Mutational analysis of a nanobody designed against a plasmid stabilization protein

The target was a plasmid stabilization protein from unclassified Ignavibacteria.

Target sequence: MKVELRKSAIKDLEKIHPSIKQRIVLALFSLENFPNVPNLKRLVNFDYAYRMRVGDYRILFDNMDNTIFVARIINRKDSYKKK

Starting nanobody sequence, numbered sequentially: QVQLVESGGGLVQAGDSLRLSCAASGRTYSIYLTGWFRQALGKEREFVAVIDWLGVITYYTDSVKGRFTISRDNAKNTVYLQMNSLKPEDTAVYYCARQNGPRGLRAFTASNYDYWGQGTQVTVSS

Folding the sequences together gives this model.
Amino acid sequence: MKVELRKSAIKDLEKIHPSIKQRIVLALFSLENFPNVPNLKRLVNFDYAYRMRVGDYRILFDNMDNTIFVARIINRKDSYKKK
Amino acid sequence: QVQLVESGGGLVQAGDSLRLSCAASGRTYSIYLTGWFRQALGKEREFVAVIDWLGVITYYTDSVKGRFTISRDNAKNTVYLQMNSLKPEDTAVYYCARQNGPRGLRAFTASNYDYWGQGTQVTVSS
Repeated sequence: MKVELRKSAIKDLEKIHPSIKQRIVLALFSLENFPNVPNLKRLVNFDYAYRMRVGDYRILFDNMDNTIFVARIINRKDSYKKK
Repeated sequence: QVQLVESGGGLVQAGDSLRLSCAASGRTYSIYLTGWFRQALGKEREFVAVIDWLGVITYYTDSVKGRFTISRDNAKNTVYLQMNSLKPEDTAVYYCARQNGPRGLRAFTASNYDYWGQGTQVTVSS
């Protein structure tokens, strides 16, 4: 499984505190094993198909043609903003 | 397709420093590891150091820890290996390598890397 970050996810990563950033990078590497990843939820929202939880953060992504496209990496308190 | 070119090798004396460069070109995935390996004459290729695409995760083999530093310059698409306090046992051909996408953090075995440079010779005389 290949994993790519969209520009929005790259921008999200820049804002993340260094203390949690390593855990998020490790979680992004684990997506190679999709669907066998922890804290995964399928979403019914058209913006993105899946969510993976990492502490207070959510990794929002789609799977297309054997590639994971990571759209957002956001704090749970901002998850209502669906981008 | 990724192409990797190492540079910066040479002949130095024990205690000297060198900086190796690994310049990358071509298409890549946004998430990957870049590693340095080395091969001394008559020996198997061995892991030296690794860095992720953001520079957040680094690891070193025990024999170089504290002496070598891996780093990256994203603007130049280049990974560096700063080698300080060089010893004769550091003599080897040094290779950089990159994954074609994520392999988890399976950094220590050459078979987990998809793209390889041609190598640069480092020779440390006593």

All complex structures were predicted, and effects on binding were computed from their interfaces rather than measured.

The first trial combined the nanobody mutations Y32F and L33V in CDR1 with L105A in CDR3. Y32 had only grazed target F29, L33 had rested against it, and L105 had contacted both L26 and F29 of the target. Predicted binding was weaker, and the starting design remained the parent sequence. The variant could not be placed reliably on the target. Reduced hydrophobic coverage of F29 was one possible cause, but the three effects could not be separated.

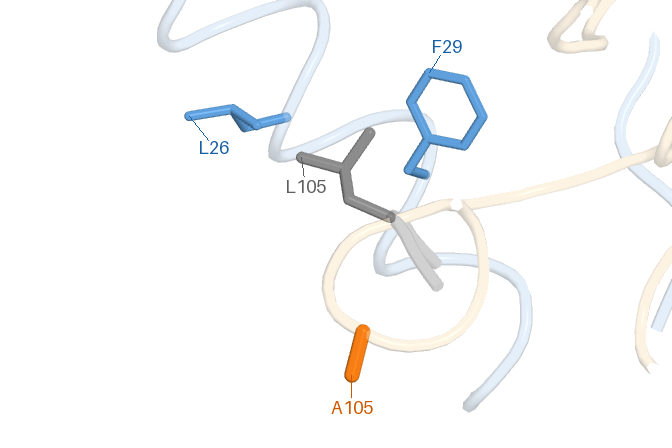
L105A is shown beside target L26 and F29, with the old side chain in gray, the new one in orange and target residues in blue. Here and below, any dashes link polar atoms that lie close in one sampled model; the text counts only contacts that most of the models share.

The second trial introduced D52I and V56Y in CDR2 and R103E in CDR3. D52 had lain against target F29, V56 had met target K21 and Q22, and the R103 backbone had hydrogen-bonded to target E32. The modelled interface deteriorated, and the mutations were dropped. No dependable binding geometry emerged. A glutamate near E32 may have been repelled, or tyrosine may have crowded the target helix.

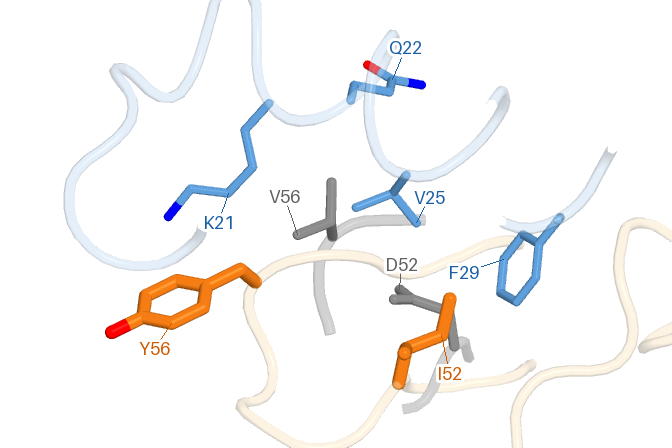
V56Y and D52I are shown with target K21, Q22, V25 and F29.

In the third trial, Y29V and Y32V in CDR1 accompanied L54F in CDR2. Y29 had contacted K2 and E4 on a target strand, Y32 had brushed target F29, and L54 had touched target L13. The modelled interface improved, and this variant became the parent sequence. V29 formed a backbone-to-backbone hydrogen bond with target L5 and packed against L5 and I10, while F54 reached target L5, L13 and V25. Elsewhere, the V56 backbone gained a hydrogen bond to target Q22, I57 reached target F29 and P102 reached target K2, whereas W53 lost its packing with target L5, V25 and L28. Valine, which suits extended backbones, may have helped CDR1 pair with the strand, and phenylalanine may have spanned the hydrophobic surface more fully, although no mutation could be credited alone.

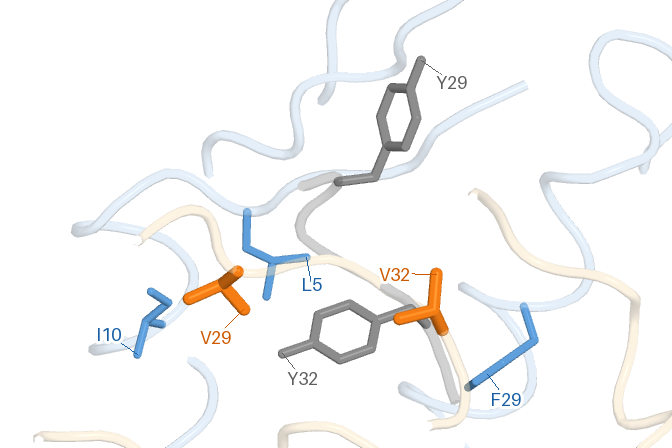
Y29V and Y32V are shown with target L5, I10 and F29.

The fourth trial tested L33V, F54M and V56Q. L33 had contacted target F29, F54 had bridged target L5, L13 and V25, and V56 had sat against target K21, Q22 and V25. Predicted binding was much weaker, so the parent sequence was kept. The prediction settled on no clear complex. Flexible methionine and polar glutamine may have fitted the helical surface less well than the more rigid, nonpolar side chains they replaced.

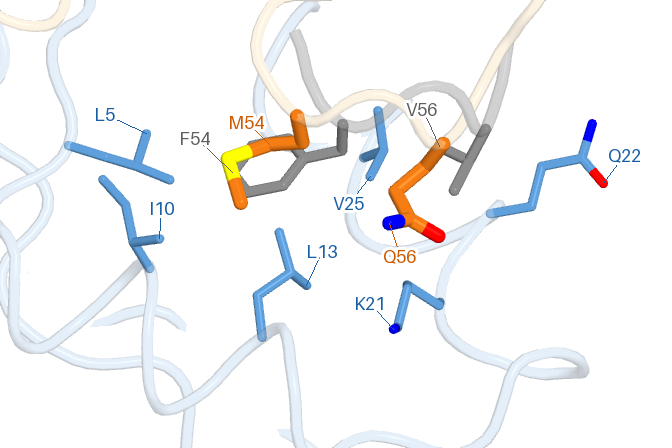
F54M and V56Q are shown with target L5, I10, L13, K21, Q22 and V25.

The fifth trial joined I57E in CDR2 to G101L and R103E in CDR3. I57 had covered target V25, L26 and F29, while G101 had made only slight contact with target M1 and K2, as had R103 with target E32. The modelled interface deteriorated severely, and the variant was discarded. Its contacts could not be assigned, but placing a charge against a hydrophobic patch at position 57 was a plausible contributor.

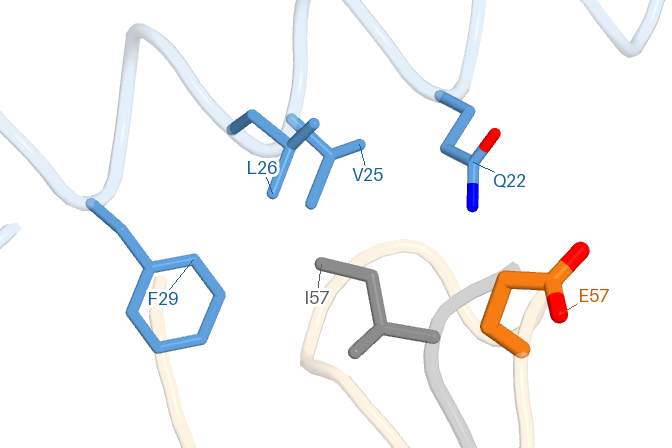
I57E is shown with target Q22, V25, L26 and F29.

S30L, L33V and R106N made up the sixth trial. In CDR1, S30 had skimmed target V3 and E4 and L33 had met target F29, while R106 in CDR3 had formed a salt bridge with target E32. Much weaker predicted binding left the parent sequence in place. No reliable orientation was found. Neutral asparagine could not preserve a salt bridge, though either CDR1 mutation might also have been responsible.

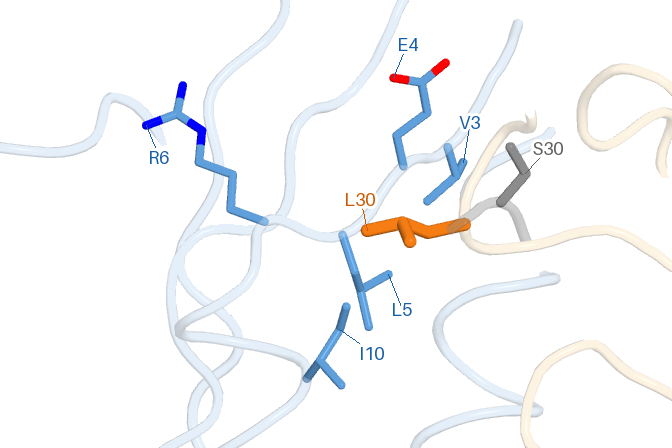
S30L is shown with target V3, E4, L5, R6 and I10.

The seventh trial made the single mutation T28S in CDR1, where threonine had packed against target E4. Predicted binding was essentially unchanged, and T28 was retained. Serine, which lacks the methyl group, only brushed E4, suggesting that this packing contributed little.

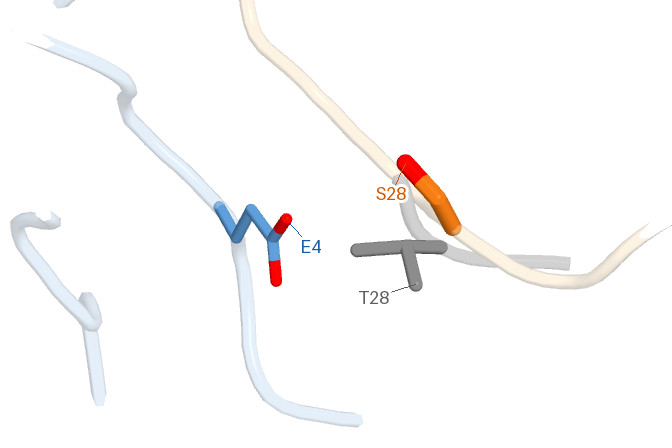
T28S is shown with target E4.

The eighth trial examined I57F, at the CDR2 position that had contacted target V25, L26 and F29. The modelled interface was about as good as before, and the parent sequence stood. F57 lay against target Q22, V25 and L26 but no longer met F29, and the neighbouring V56 lost its backbone hydrogen bond to Q22. The position appeared to tolerate a larger hydrophobic residue, with gains and losses roughly cancelling.

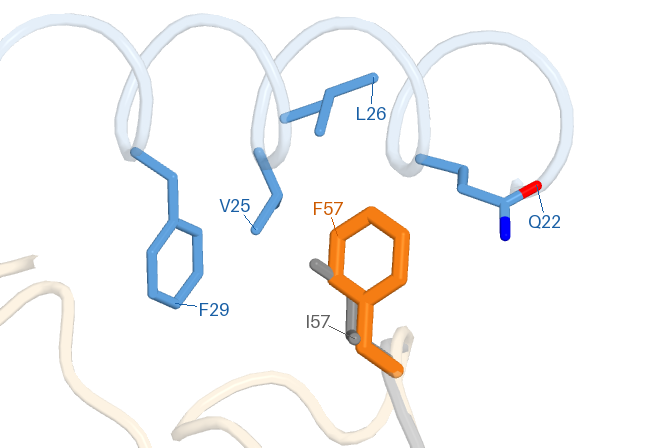
I57F is shown with target Q22, V25, L26 and F29.

In the ninth trial, I31Y in CDR1 came with W53K and V56Y in CDR2. I31 had shared a backbone hydrogen bond with target V3 and nestled among V3, L5, L28 and F29. W53 had touched target I10, and V56 had met target K21, Q22 and V25. Predicted binding weakened sharply, and none of the mutations was kept. The complex was too uncertain for contacts to be read. Either tyrosine may have been too bulky for its site, and lysine added a charge near nonpolar surface.

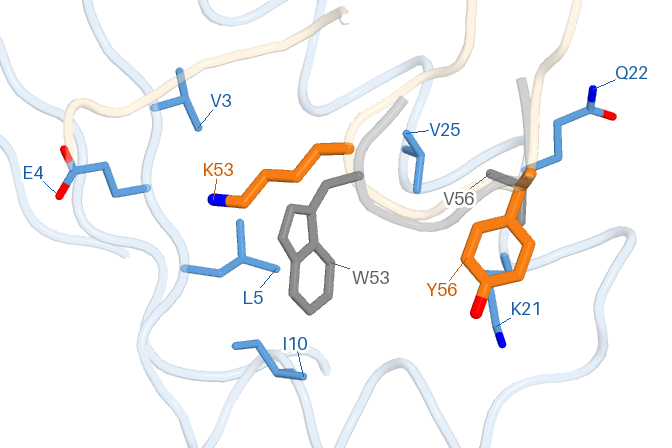
V56Y and W53K are shown with target residues including L5, I10, K21, Q22 and V25.

The tenth trial introduced V32L alone, at a CDR1 residue that had scarcely touched target F29. The modelled interface deteriorated greatly, so valine stayed. No credible placement was obtained, and the slight original contact did not explain so large a loss. An effect on the shape of the loop was possible.

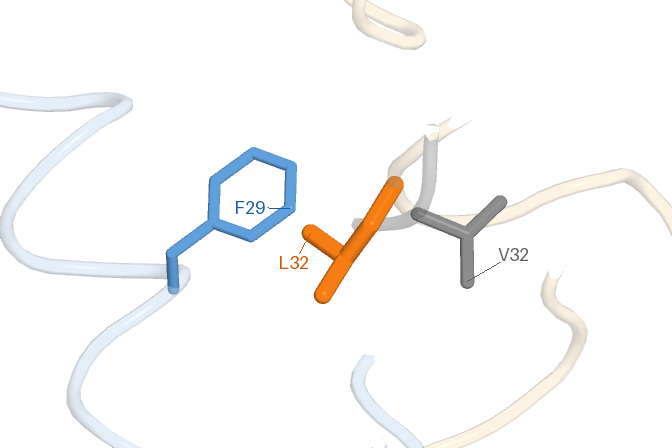
V32L is shown with target F29.

The eleventh trial tested L105S in CDR3, where leucine had rested on target L26 and F29. Predicted binding was much stronger, and the mutation entered the parent sequence. S105 made only marginal contact with target E32, while P102 lost its packing against target K2 and G104 lost its backbone hydrogen bond to E32. The gain belonged to this one mutation, yet the contacts did not account for it. A small polar residue may have let CDR3 settle with less strain. The alanine tried here earlier had come with other mutations on a different parent sequence, so it offered no direct comparison.

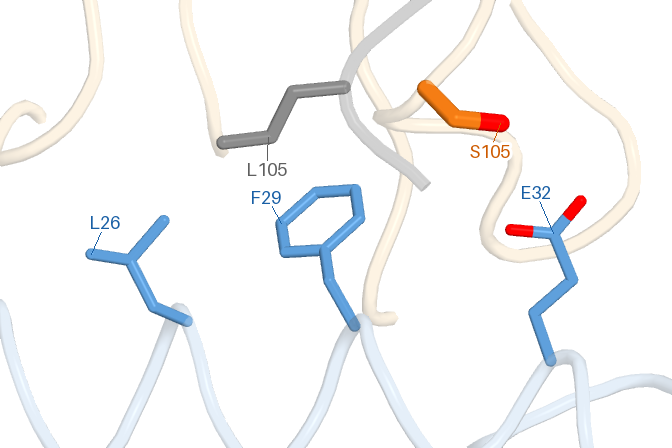
L105S is shown with target L26, F29 and E32.

V56L followed in the twelfth trial. This CDR2 valine had contacted target K21, Q22 and V25, with its backbone hydrogen-bonded to Q22. The result was far weaker predicted binding, and the mutation was rejected. The nanobody had no well-defined position on the target. Because leucine is also hydrophobic, its greater length or different branching probably disturbed a close fit against the helix.

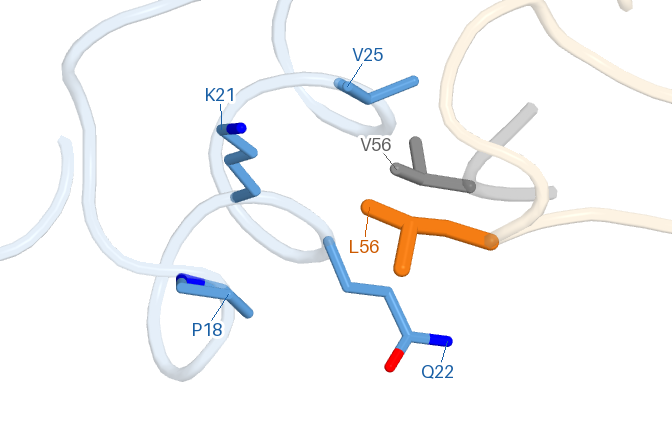
V56L is shown with target P18, K21, Q22 and V25.

The thirteenth trial combined I31T with P102E and G104V in CDR3. I31 had occupied the target patch formed by V3, L5, L28 and F29, P102 had packed against target V3, F29 and E32, and G104 had lightly touched the last two. The modelled interface deteriorated markedly, and the parent sequence was unchanged. No trustworthy contacts were available. Threonine may have been too polar for the patch, while glutamate removed the rigidity of proline and brought a like charge toward E32.

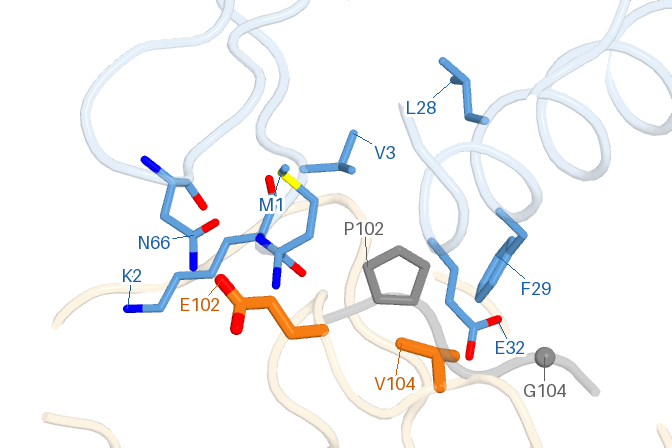
P102E and G104V are shown with target residues including V3, L28, F29 and E32.

The fourteenth trial placed R103S, G104L and T109S in CDR3. R103 and G104 had each grazed target F29 and E32, and T109 had made no consistent contact. Predicted binding was stronger, and all three mutations were carried forward. L104 now packed against F29, whereas S103 kept only the same slight contacts and S109 still had no steady partner. Added hydrophobic contact with the aromatic ring was the simplest explanation, although G104L was not tested alone.

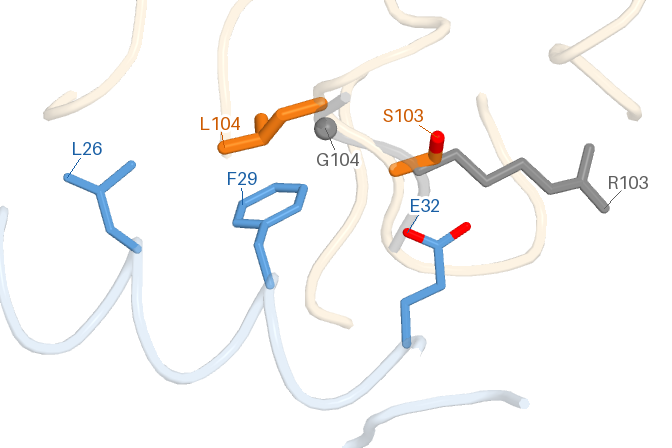
G104L and R103S are shown with target L26, F29 and E32.

The fifteenth trial made V56K, where valine had still been lying against target K21, Q22 and V25. The modelled interface deteriorated steeply, and V56 was kept. The binding arrangement could not be resolved. Repulsion from K21 may have contributed, but excess size better fitted the whole series, since leucine alone and the combinations containing glutamine or tyrosine had also fared worse.

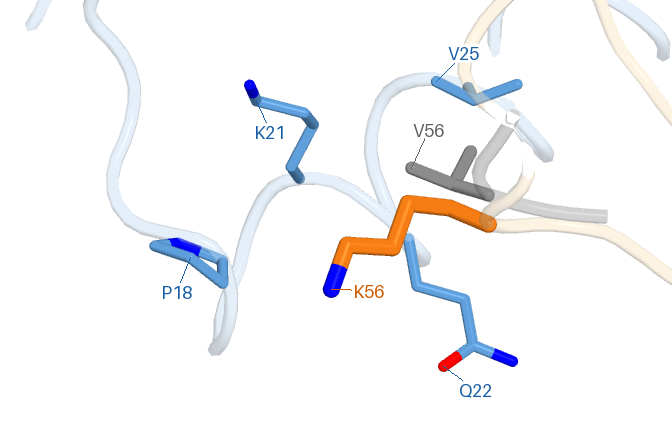
V56K is shown with target P18, K21, Q22 and V25.

The sixteenth trial brought together L33Q, F54I and I57F. L33 had contacted target F29, F54 had spanned target L5, L13 and V25, and I57 had covered target V25, L26 and F29. Predicted binding was far weaker, and the variant was set aside. It yielded no convincing complex. Since I57F alone had been neutral in an earlier parent sequence, the polar glutamine beside F29 or the loss of the ring at position 54 seemed the likelier cause.

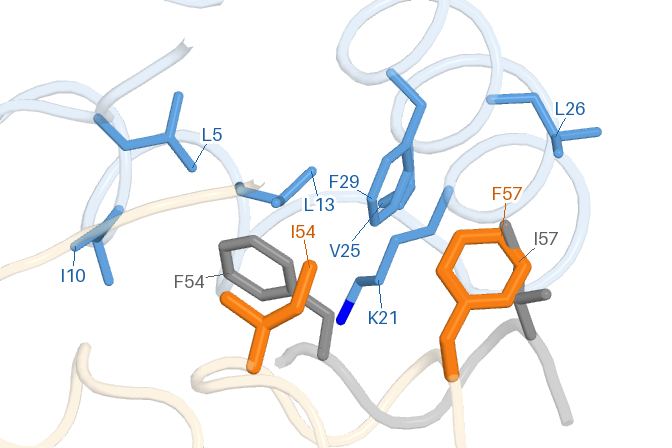
F54I and I57F are shown with target residues including L5, L13, V25, L26 and F29.

The seventeenth trial tested L33Y in CDR1, replacing the leucine that had packed against target F29. The modelled interface deteriorated substantially, and leucine was retained. The new contacts could not be determined, but tyrosine may have been too large for the space beside F29. Variants carrying valine or glutamine here had also done worse, consistent with a need for the shape of leucine, though each had included other mutations.

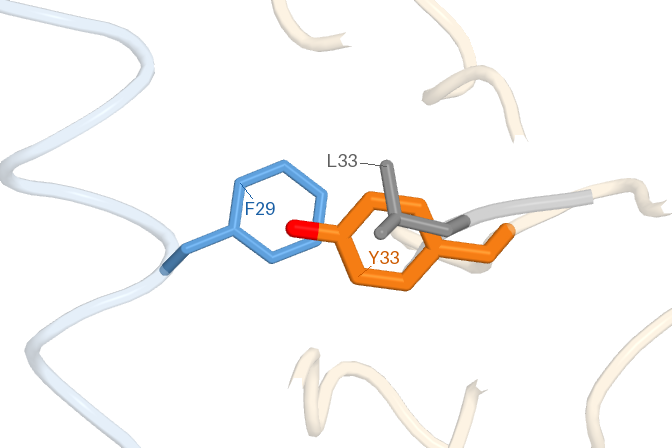
L33Y is shown with target F29.

The best design came from the fourteenth trial and carried Y29V, Y32V, L54F, R103S, G104L, L105S and T109S. Its predicted binding was much stronger than that of the starting nanobody, and its interface was modelled with confidence.

Final nanobody sequence: QVQLVESGGGLVQAGDSLRLSCAASGRTVSIVLTGWFRQALGKEREFVAVIDWFGVITYYTDSVKGRFTISRDNAKNTVYLQMNSLKPEDTAVYYCARQNGPSLSRAFSASNYDYWGQGTQVTVSS

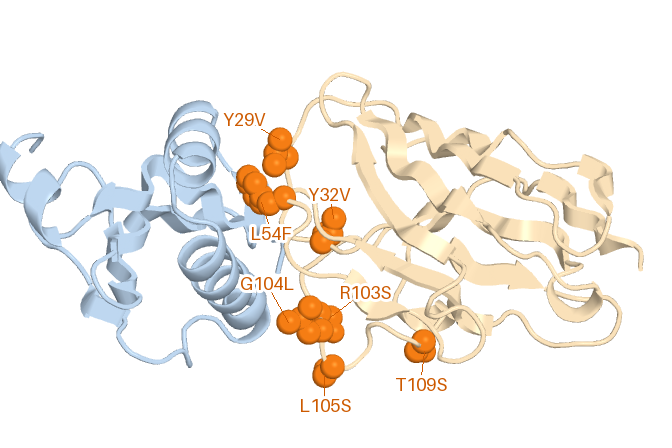
The whole final complex is shown with the target in pale blue, the nanobody in pale orange and the side chains that differ from the start as orange spheres.

Overall, the predictions favored a binder that paired its backbone with the target strand and covered the adjacent hydrophobic surface. Nanobody V29 and I31 supplied backbone hydrogen bonds to target L5 and V3, respectively, with the I31 side chain reaching from strand to helix. Target F29 was the focus of packing, surrounded by nanobody I31, L33, D52, I57, P102 and L104. The preferred nanobody side chains were valine at 32, leucine at 33, an aromatic ring at 54, a compact valine at 56, isoleucine or phenylalanine at 57, leucine at 104 and a small polar serine at 105. Support for the residues at 29, 31, 54, 102 and 104 came only from contacts and combined mutations. The predictions argued most directly against larger side chains at nanobody positions 32, 33 and 56 and, less certainly, against new polar or charged groups on the hydrophobic patch and acidic residues near target E32.